# Designing an antibody against a Leptospira VapC toxin

The target is a type II toxin-antitoxin system VapC family toxin from Leptospira interrogans: MIKSIALDTSAYSSFARGNSQIAGLVQQASYICIPFVVLGELRAGFLGGNQMQSNERNLMKFLNDQRVIILHSDDQTSHHYARIYIYLRKRGITIPQNDLWIAALIAQYNIKLCTTDKHFENIEFLNIEKIDND

The starting antibody Fv, with heavy (H:) and light (L:) chains each numbered sequentially: VH: EVKLVESGGGLVKPGGSLKLSCAASGFTFSSYTMSWVRQSPEKRLEWVAEVARGTDNKYYPDTVTGRFTISRDNAKNILYLEMSSLRSEDTAMYYCTRNEVKIPPNPIFDYWGQGTLVTVSA VL: DILLTQSPASLSASVGETVTITCRASENINYMLAWYQQKQGKSPQLLVYNADKLHEGVPSRFSGSGSDTQFSLKINTLQPEDFGTYYCQHSDDDTVTFGGGTKLEIK

Computed backbone of the complex, before any changes:
């Protein structure tokens, strides 16, 4: 049983669309963590689409669940960011900047990340729960 | 004022059973993960049970798994610990604790009760 | 399993002195370390979380520091009410671990 999980933008979006794998994990987990940068990505996507009020209401409902914790960056996050940046650079790997911040937060708190995004597979020391795309 | 008051401790023989209670007040009880932490006669602290807010999922260390059961009654604001198959090494002061949740789900214990003593002796 | 080793196990000091106690983790635990104070005959009370953040109501003469595997609690200008036992603590999804304690006694 997974006690704590984190969701990136892809995992939250799959959850919102009714993906049964993510729904099961969210239902069972005691603590659900959302990196702060994920909120920005989700809301940018809402504003770019035609259902932004409904999507925002759903996100607010999700964030109001007492098990949900927003992960904010701090000084220690910057150290994890720098270590992962150098790790990837030495291997010739580039990932989106927000994914790098998500990875830093996941490493800092040693939380299992649920994601459909293959970019995180390049960071071998992260704890990743790969979610199948629908 | 956050207040946690344990009761139900006592003297019990090895193999026996005991049920501890913790009355909580001064906060919204159902919004917090709650734990039991014990302190041995040698003054070592050990976490022994957690019940999560929301889902009421329960977690235990290997030292007590299968013998201890944590539960909560959110309507009455009471946390419980049922202990069975008690051993001499279970002798300790048992504290009811509230888990702080400001930081990712790593329990730190921001409020503690006064404790209730459990003595397991032949 | 992560082990926390506190040192010294006991310490004698006078009111007005400054003392430092340490906690060493067997693995890198980033800054996820808390400190508790237990006065004689009382339950533990949270002092510091996340290595260096003071819990609400804790006097500023207490300060925490450190990261990764090496952590310290410093008590400036000891007061009579500061004597007791101090514990460090770390937790993750799998475990909750306490140090063995440091007893601070009046000299």
């Amino acid at each position: 049983m997974i006690k704590s999980i984190a969701l990136d933008t892809s995992a939250y979006s799959s959850f919102a669309r009714g993906n049964s794998q993510i729904a099961g994990l969210v239902q069972q987990a005691s603590y659900i963590c959302i990196p702060f940068v994920v909120l920005g990505e989700l809301r940018a996507g809402f504003l770019g689409g035609n259902q932004m009020q409904s999507n925002e209401r759903n996100l607010m409902k999700f964030l109001n669940d007492q098990r949900v914790i927003i992960l904010h960056s701090d000084d220690q996050t910057s150290h994890h960011y720098a270590r992962i940046y150098i790790y990837l650079r030495k291997r010739g790997i580039t990932i989106p900047q927000n994914d790098l911040w998500i990875a830093a937060l996941i490493a800092q708190y040693n939380i299992k990340l649920c994601t459909t995004d293959k970019h995180f597979e390049n960071i071998e020391f992260l704890n990743i729960e790969k979610i199948d795309n629908d | 004022e956050v207040k946690l008051v344990e009761s139900g401790g006592g003297l019990v023989k090895p193999g026996g059973s005991l049920k501890l209670s913790c009355a909580a007040s001064g906060f919204t009880f159902s919004s917090y993960t709650m734990s039991w932490v014990r302190q041995s006669p040698e003054k070592r602290l050990e976490w022994v049970a957690e019940v999560a807010r929301g889902t009421d999922n329960k977690y235990y260390p290997d030292t007590v798994t299968g013998r201890f059961t944590i539960s909560r009654d959110n309507a009455k604001n009471i946390l419980y610990l049922e202990m069975s198959s008690l051993r001499s090494e279970d002798t300790a002061m048992y504290y009811c604790t509230r888990n702080e949740v400001k930081i990712p789900p790593n329990p730190i214990f921001d409020y503690w009760g006064q404790g209730t003593l459990v003595t397991v002796s032949a | 399993d992560i082990l926390l080793t506190q040192s010294p196990a006991s310490l004698s000091a006078s009111v007005g002195e400054t003392v430092t106690i340490t906690c060493r983790a067997s693995e890198n635990i980033n800054y996820m370390l808390a400190w508790y104070q237990q006065k004689q005959g009382k339950s533990p009370q949270l002092l510091v979380y996340n290595a260096d953040k003071l819990h609400e109501g804790v006097p500023s003469r207490f300060s925490g520091s450190g990261s990764d595997t090496q952590f310290s609690l410093k008590i400036n200008t000891l007061q009579p009410e500061d004597f007791g036992t101090y514990y460090c603590q770390h937790s993750d999804d799998d475990t909750v671990t306490f140090g063995g304690g440091t007893k601070l006694e009046i000299k």

All structures and binding effects here are computed predictions, and none was measured in an experiment.

## The CDR3 loops

Q: What happens when the first trial changes H:Pro107 to Trp and L:Asp92 to Asn?

A: The variant is a better predicted binder than the start, and both mutations carry forward. Neither original residue has a lasting contact with the target. H:Trp107 now rests against target Tyr31, while L:Asn92 just grazes target Lys3. Contact between aromatic rings is a plausible source of the gain, but the two mutations are not tested apart.

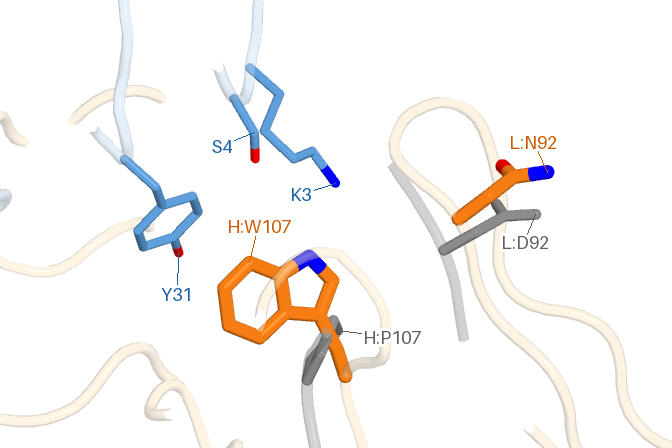
H:Pro107 to Trp and L:Asp92 to Asn near target Lys3, Ser4 and Tyr31, with old side chains gray, new ones orange and target residues blue. Each close-up shows one of several predicted models, with close polar atoms joined by dashes; only those that persist from model to model count as bonds in the text.

Q: How does H:Pro105 to Phe fare?

A: It is disfavored by the calculation, so proline stays. Both residues lie against target Tyr109 and Ile111, and phenylalanine also reaches target Ser4. The light chain even gains hydrogen bonds to target Gln108 and Tyr109. These contacts do not explain the decline, though proline's restricted backbone may help shape the loop.

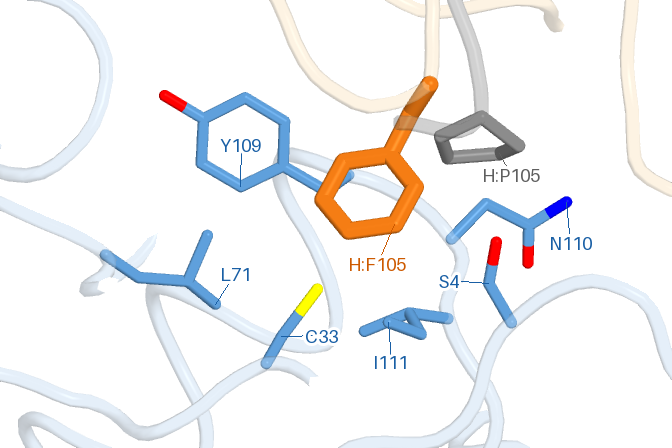
H:Pro105 to Phe among target residues including Ser4, Tyr109 and Ile111.

## CDR-H2 and the surrounding loops

Q: What comes of pairing H:Ala52 to Lys with H:Gly54 to Asn?

A: The predicted effect is strongly negative, and the pair is dropped. Beforehand, H:Ala52 skims target Ser30 and Tyr31, and H:Gly54 skims target Gln66. The variant cannot be placed reliably on the target, so its contacts are unknown. A long, charged lysine may not fit here, or the loop may need glycine's flexibility.

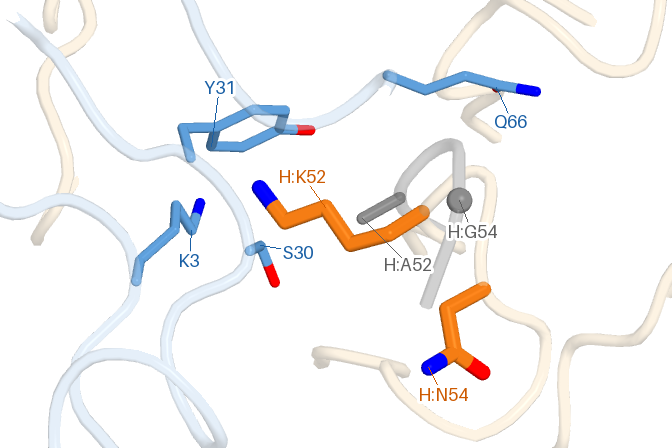
H:Ala52 to Lys and H:Gly54 to Asn, overlaid on the earlier pose beside target Lys3, Ser30, Tyr31 and Gln66.

Q: What about H:Ser31 to Asn, H:Glu50 to Met, H:Ile103 to Val and H:Trp107 to Tyr together?

A: This is a far poorer predicted binder, and nothing is kept. In the best design so far, H:Glu50 forms a salt bridge with target Lys3 and a hydrogen bond with target Tyr31. H:Ile103 and H:Trp107 lean on target Tyr109 and Tyr31 respectively, and H:Ser31 brushes target Gln66. The variant has no trustworthy modelled complex. Uncharged methionine cannot replace the salt bridge, making it a suspect, but any of the mutations could contribute.

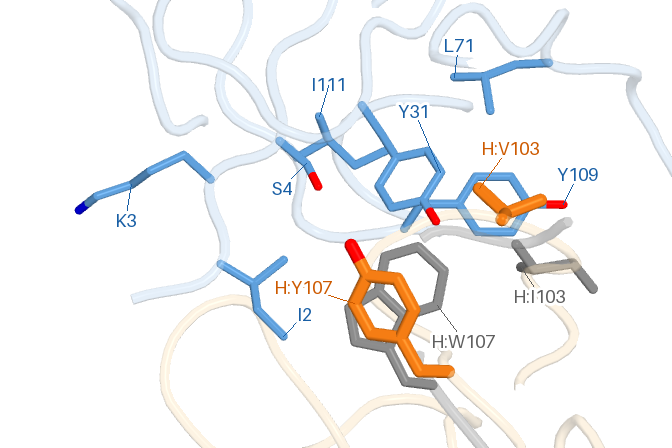
H:Trp107 to Tyr and H:Ile103 to Val, with target residues including Tyr31, Leu71 and Tyr109.

Q: What does H:Arg53 to Gln do alone?

A: It is expected to hurt badly, so arginine remains. H:Arg53 hydrogen-bonds to the backbone of target Gln66, and with glutamine the antibody's placement becomes uncertain. Glutamine can also donate hydrogen bonds, which suggests that arginine's reach or charged tip matters.

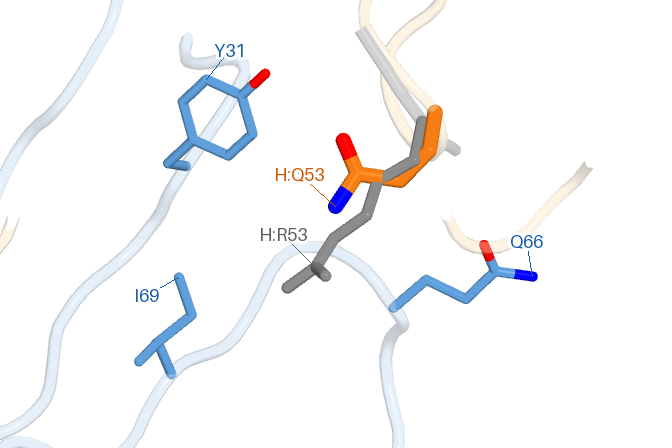
H:Arg53 to Gln, overlaid on the earlier pose near target Tyr31, Gln66 and Ile69.

Q: How does the design respond to H:Glu50 to Tyr and L:Tyr31 to Gly?

A: The calculation strongly disfavors the pair, which is set aside. No dependable arrangement emerges, so only the old contacts offer clues. Tyrosine lacks the charge that pairs H:Glu50 with target Lys3. Glycine removes the L:Tyr31 side chain, which sits against target Gln76 and Gln108 and hydrogen-bonds to the latter. Either loss could be costly.

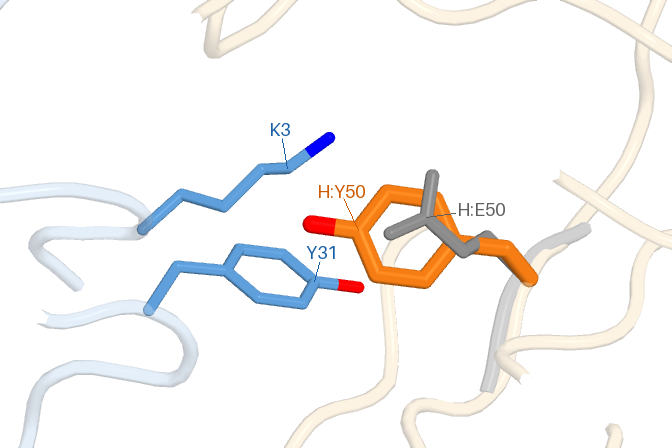
H:Glu50 to Tyr, overlaid on the earlier pose beside target Lys3 and Tyr31.

Q: What is the effect of H:Tyr59 to Trp?

A: The variant is far inferior by the score, and tyrosine stays. H:Tyr59 lies against target Met1, Lys3 and Ser30 and hydrogen-bonds to that serine. With tryptophan, no reliable binding geometry is predicted. Being aromatic is apparently not enough, and the site may require tyrosine's smaller ring, its hydroxyl or both.

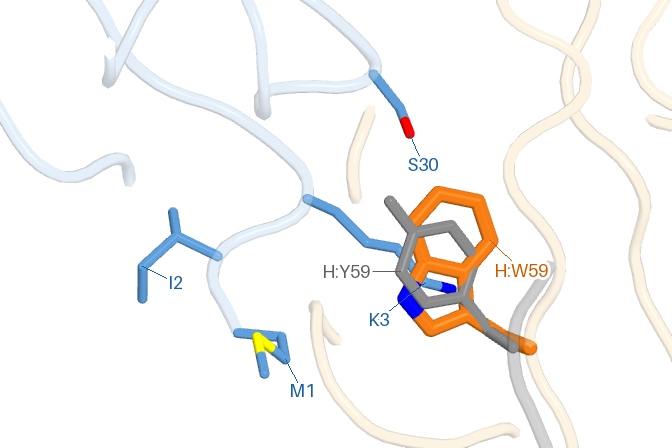
H:Tyr59 to Trp beside target Met1, Ile2, Lys3 and Ser30.

Q: What is the effect of H:Ala52 to Pro?

A: The predicted effect is positive, and this becomes the best design so far. Where alanine only skims target Ser30 and Tyr31, proline settles against both. Its compact ring probably fills space and may steady the loop.

Other contacts shift too. H:Thr55 moves from target Arg67 to Ser30, and H:Asn106 gains packing and a hydrogen bond with target Tyr31. H:Trp107 loses touch with that tyrosine, as does H:Pro105 with target Ile111.

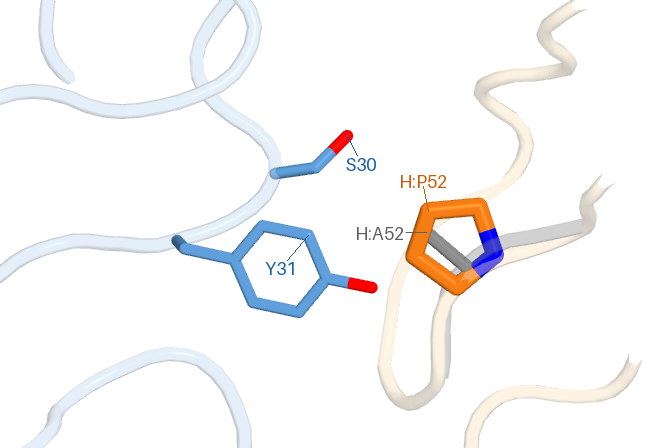
H:Ala52 to Pro beside target Ser30 and Tyr31.

Q: What follows from combining H:Arg53 to Lys, H:Trp107 to Val, L:Met32 to Phe and L:Asp93 to Gln?

A: The result is a much poorer predicted binder and is discarded. H:Lys53 only brushes target Tyr31 and Gln66, without arginine's bond to the target backbone. L:Gln93 bonds to the backbone of target Lys3 and Ser4 but lacks aspartate's bond to the serine side chain. L:Phe32 keeps contact with target Tyr109 and adds Gln108, while H:Val107, like the tryptophan it replaces, has no steady partner.

CDR-H3 also rearranges its contacts, gaining some on target Tyr31 and Tyr109 while H:Pro104 leaves target Leu71 and H:Asn106 leaves target Tyr31. The earlier H:Arg53 trial makes losing arginine a likely contributor, though this trial cannot isolate it.

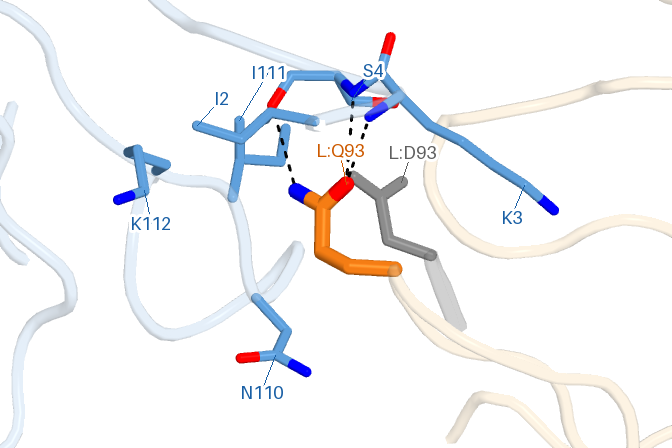
L:Asp93 to Gln, with target residues including Lys3, Ser4 and Asn110.

## The light-chain side

Q: How do L:Met32 to Leu and L:Val96 to Thr fare?

A: They are favored by the calculation, and both carry forward. Leucine, like methionine, sits against target Tyr109, and neither residue at L:96 engages the target steadily. Elsewhere, L:Lys53 gains a salt bridge with target Asp74 and H:Pro105 meets target Cys33, while H:Asn106 lets go of target Tyr31. The less flexible leucine may suit the ring of target Tyr109, but an indirect effect of threonine is also possible.

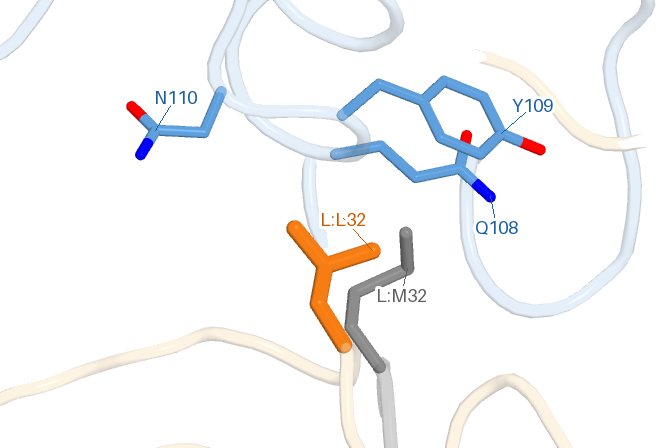
L:Met32 to Leu beside target Gln108, Tyr109 and Asn110.

Q: What happens with L:Asp94 to Ser?

A: This mutation is expected to hurt and is not kept. Neither side chain has a persistent target contact, so the cause seems indirect. L:Asp52 loses a hydrogen bond to target Gln76, H:Pro104 trades target Tyr109 for Cys33, and H:Pro105 leaves that cysteine. The contacts do not reveal why these shifts occur.

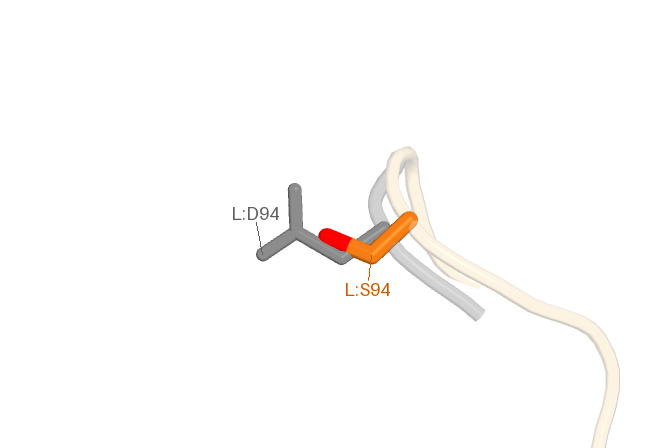
L:Asp94 to Ser, with no target residue close enough to be drawn.

Q: What happens with L:Leu32 to Glu?

A: The predicted effect is negative, so leucine stays. Its packing against target Tyr109 gives way to glancing contact with target Gln108, Tyr109 and Asn110. H:Pro105 leaves target Cys33 and replaces H:Pro104 on target Tyr109, and L:Asp52 loses its bond to target Gln76. A carboxylate is costly to pull out of water without a partner, which probably makes it a poor match for this aromatic surface.

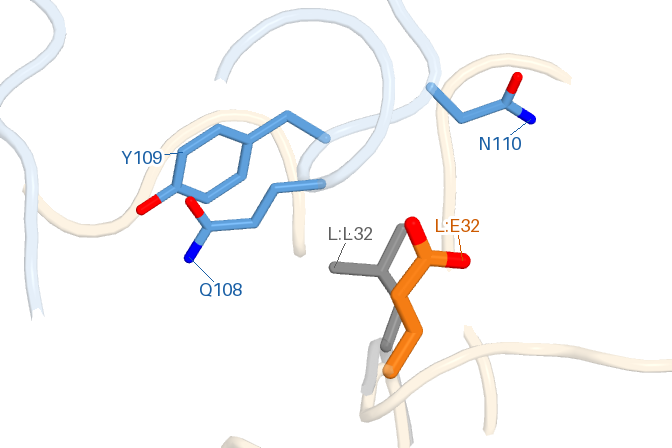
L:Leu32 to Glu beside target Gln108, Tyr109 and Asn110.

## Around target Tyr31 and Gln76

Q: What comes of H:Glu100 to Asp, H:Lys102 to Asn, H:Asn106 to Asp and H:Ile108 to Ala?

A: The variant is superior by the score and becomes the best design so far. None of the replaced residues holds a steady target contact. Afterwards, only H:Asp106 does, against target Tyr31, while H:Pro105 loses target Cys33. The new contact may help, as may a change in loop shape or its more negative charge, so the credit belongs to the set.

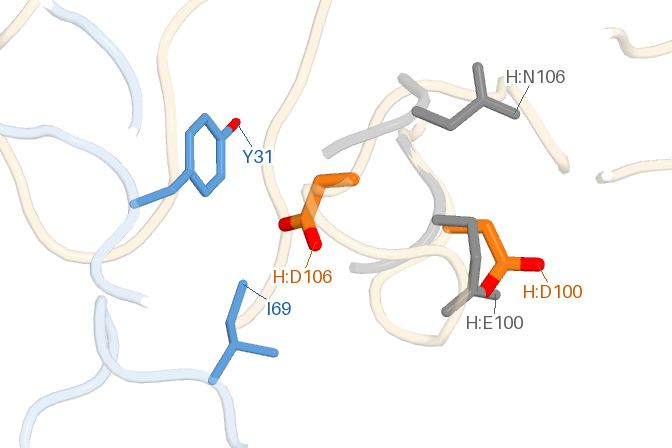
H:Asn106 to Asp and H:Glu100 to Asp near target Tyr31 and Ile69, with the old binder overlaid on the new pose.

Q: How does the design respond to H:Pro105 to Ile and L:Tyr31 to Asp?

A: It becomes a poorer predicted binder, and neither mutation is kept. Isoleucine retains proline's contact with target Tyr31 and adds target Cys33 and Ile111. L:Asp31 meets target Gln76 as tyrosine does. However, H:Pro104 loses target Ile69, and L:Asp68 loses its salt bridge with target Arg83. As with phenylalanine at H:105, added local contact may not repay losing proline, although the light-chain mutation could be responsible here.

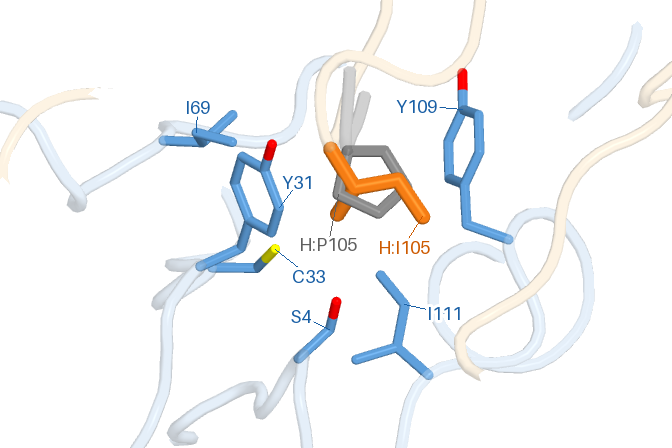
H:Pro105 to Ile among target residues including Tyr31, Cys33 and Ile111.

Q: What about H:Ser31 to Asp, H:Pro52 to Ala, L:Tyr31 to Leu and L:Asp52 to Ser?

A: The calculation disfavors this set, leaving the best design so far unchanged. H:Asp31 turns a faint contact with target Gln66 into a hydrogen bond, L:Asp93 gains a backbone bond with target Lys3, and L:Leu31 preserves contact with target Gln76. However, H:Ala52 merely skims target Ser30 and Tyr31, and H:Thr55 leaves that serine. Target Gln76 also loses its hydrogen bonds to L:Asp52 and the L:Asn50 backbone. Undoing a proline that is favored on its own probably contributes, and the lost bonds may add to the cost.

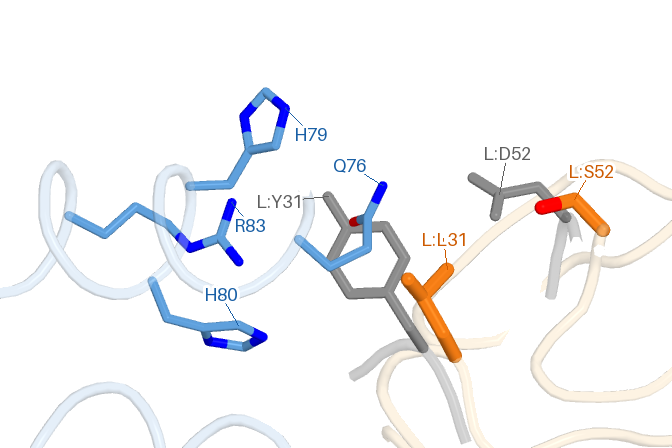
L:Tyr31 to Leu and L:Asp52 to Ser near target Gln76, His79, His80 and Arg83.

## The whole interface

The best design overall comes from the thirteenth trial: VH: EVKLVESGGGLVKPGGSLKLSCAASGFTFSSYTMSWVRQSPEKRLEWVAEVPRGTDNKYYPDTVTGRFTISRDNAKNILYLEMSSLRSEDTAMYYCTRNDVNIPPDWAFDYWGQGTLVTVSA VL: DILLTQSPASLSASVGETVTITCRASENINYLLAWYQQKQGKSPQLLVYNADKLHEGVPSRFSGSGSDTQFSLKINTLQPEDFGTYYCQHSNDDTTTFGGGTKLEIK

It is a far better predicted binder than the start, with a confidently modelled interface. It carries H:Ala52 to Pro, H:Glu100 to Asp, H:Lys102 to Asn, H:Asn106 to Asp, H:Pro107 to Trp, H:Ile108 to Ala, L:Met32 to Leu, L:Asp92 to Asn and L:Val96 to Thr.

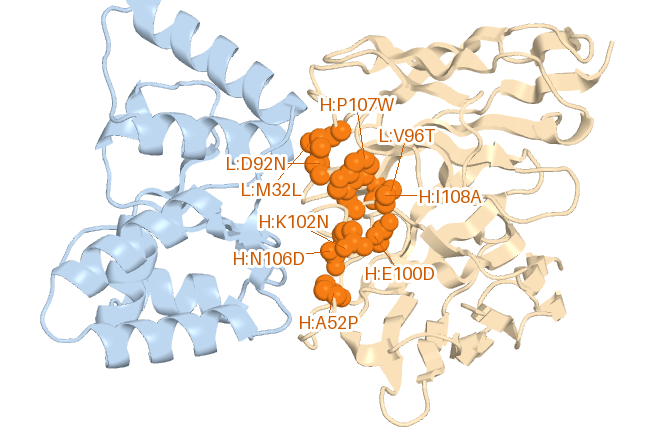
The final complex, with the target pale blue, the binder pale orange and side chains that differ from the start as orange spheres.

## What this target wants from a binder

The predictions favor a close fit around target Lys3, Ser30 and Tyr31. That means an acidic residue at H:50, a compact proline at H:52, and a tyrosine at H:59 that both packs and hydrogen-bonds. Nearby, they favor arginine at H:53, reaching the backbone of target Gln66. In CDR-H3, H:Pro104 covers target Ile69, Leu71 and Tyr109, while H:Pro105 and H:Asp106 lie against target Tyr31.

On the light chain, the favored design places a nonpolar leucine at L:32 against target Tyr109. Polar contacts complete the interface: L:Asp93 with target Lys3 and Ser4, L:Asp52 with target Gln76, and salt bridges from L:Lys53 to target Asp74 and from framework L:Asp68 to target Arg83.

Single mutations argue against glutamine at H:53, tryptophan at H:59, phenylalanine at H:105, glutamate at L:32 and serine at L:94. Replacing H:Glu50 or L:Tyr31 is also disfavored, though tested only alongside other mutations. Overall, the predictions favor keeping the polar anchors and refining the fit around them, since a larger side chain that touches more of the target can still make a poorer predicted binder.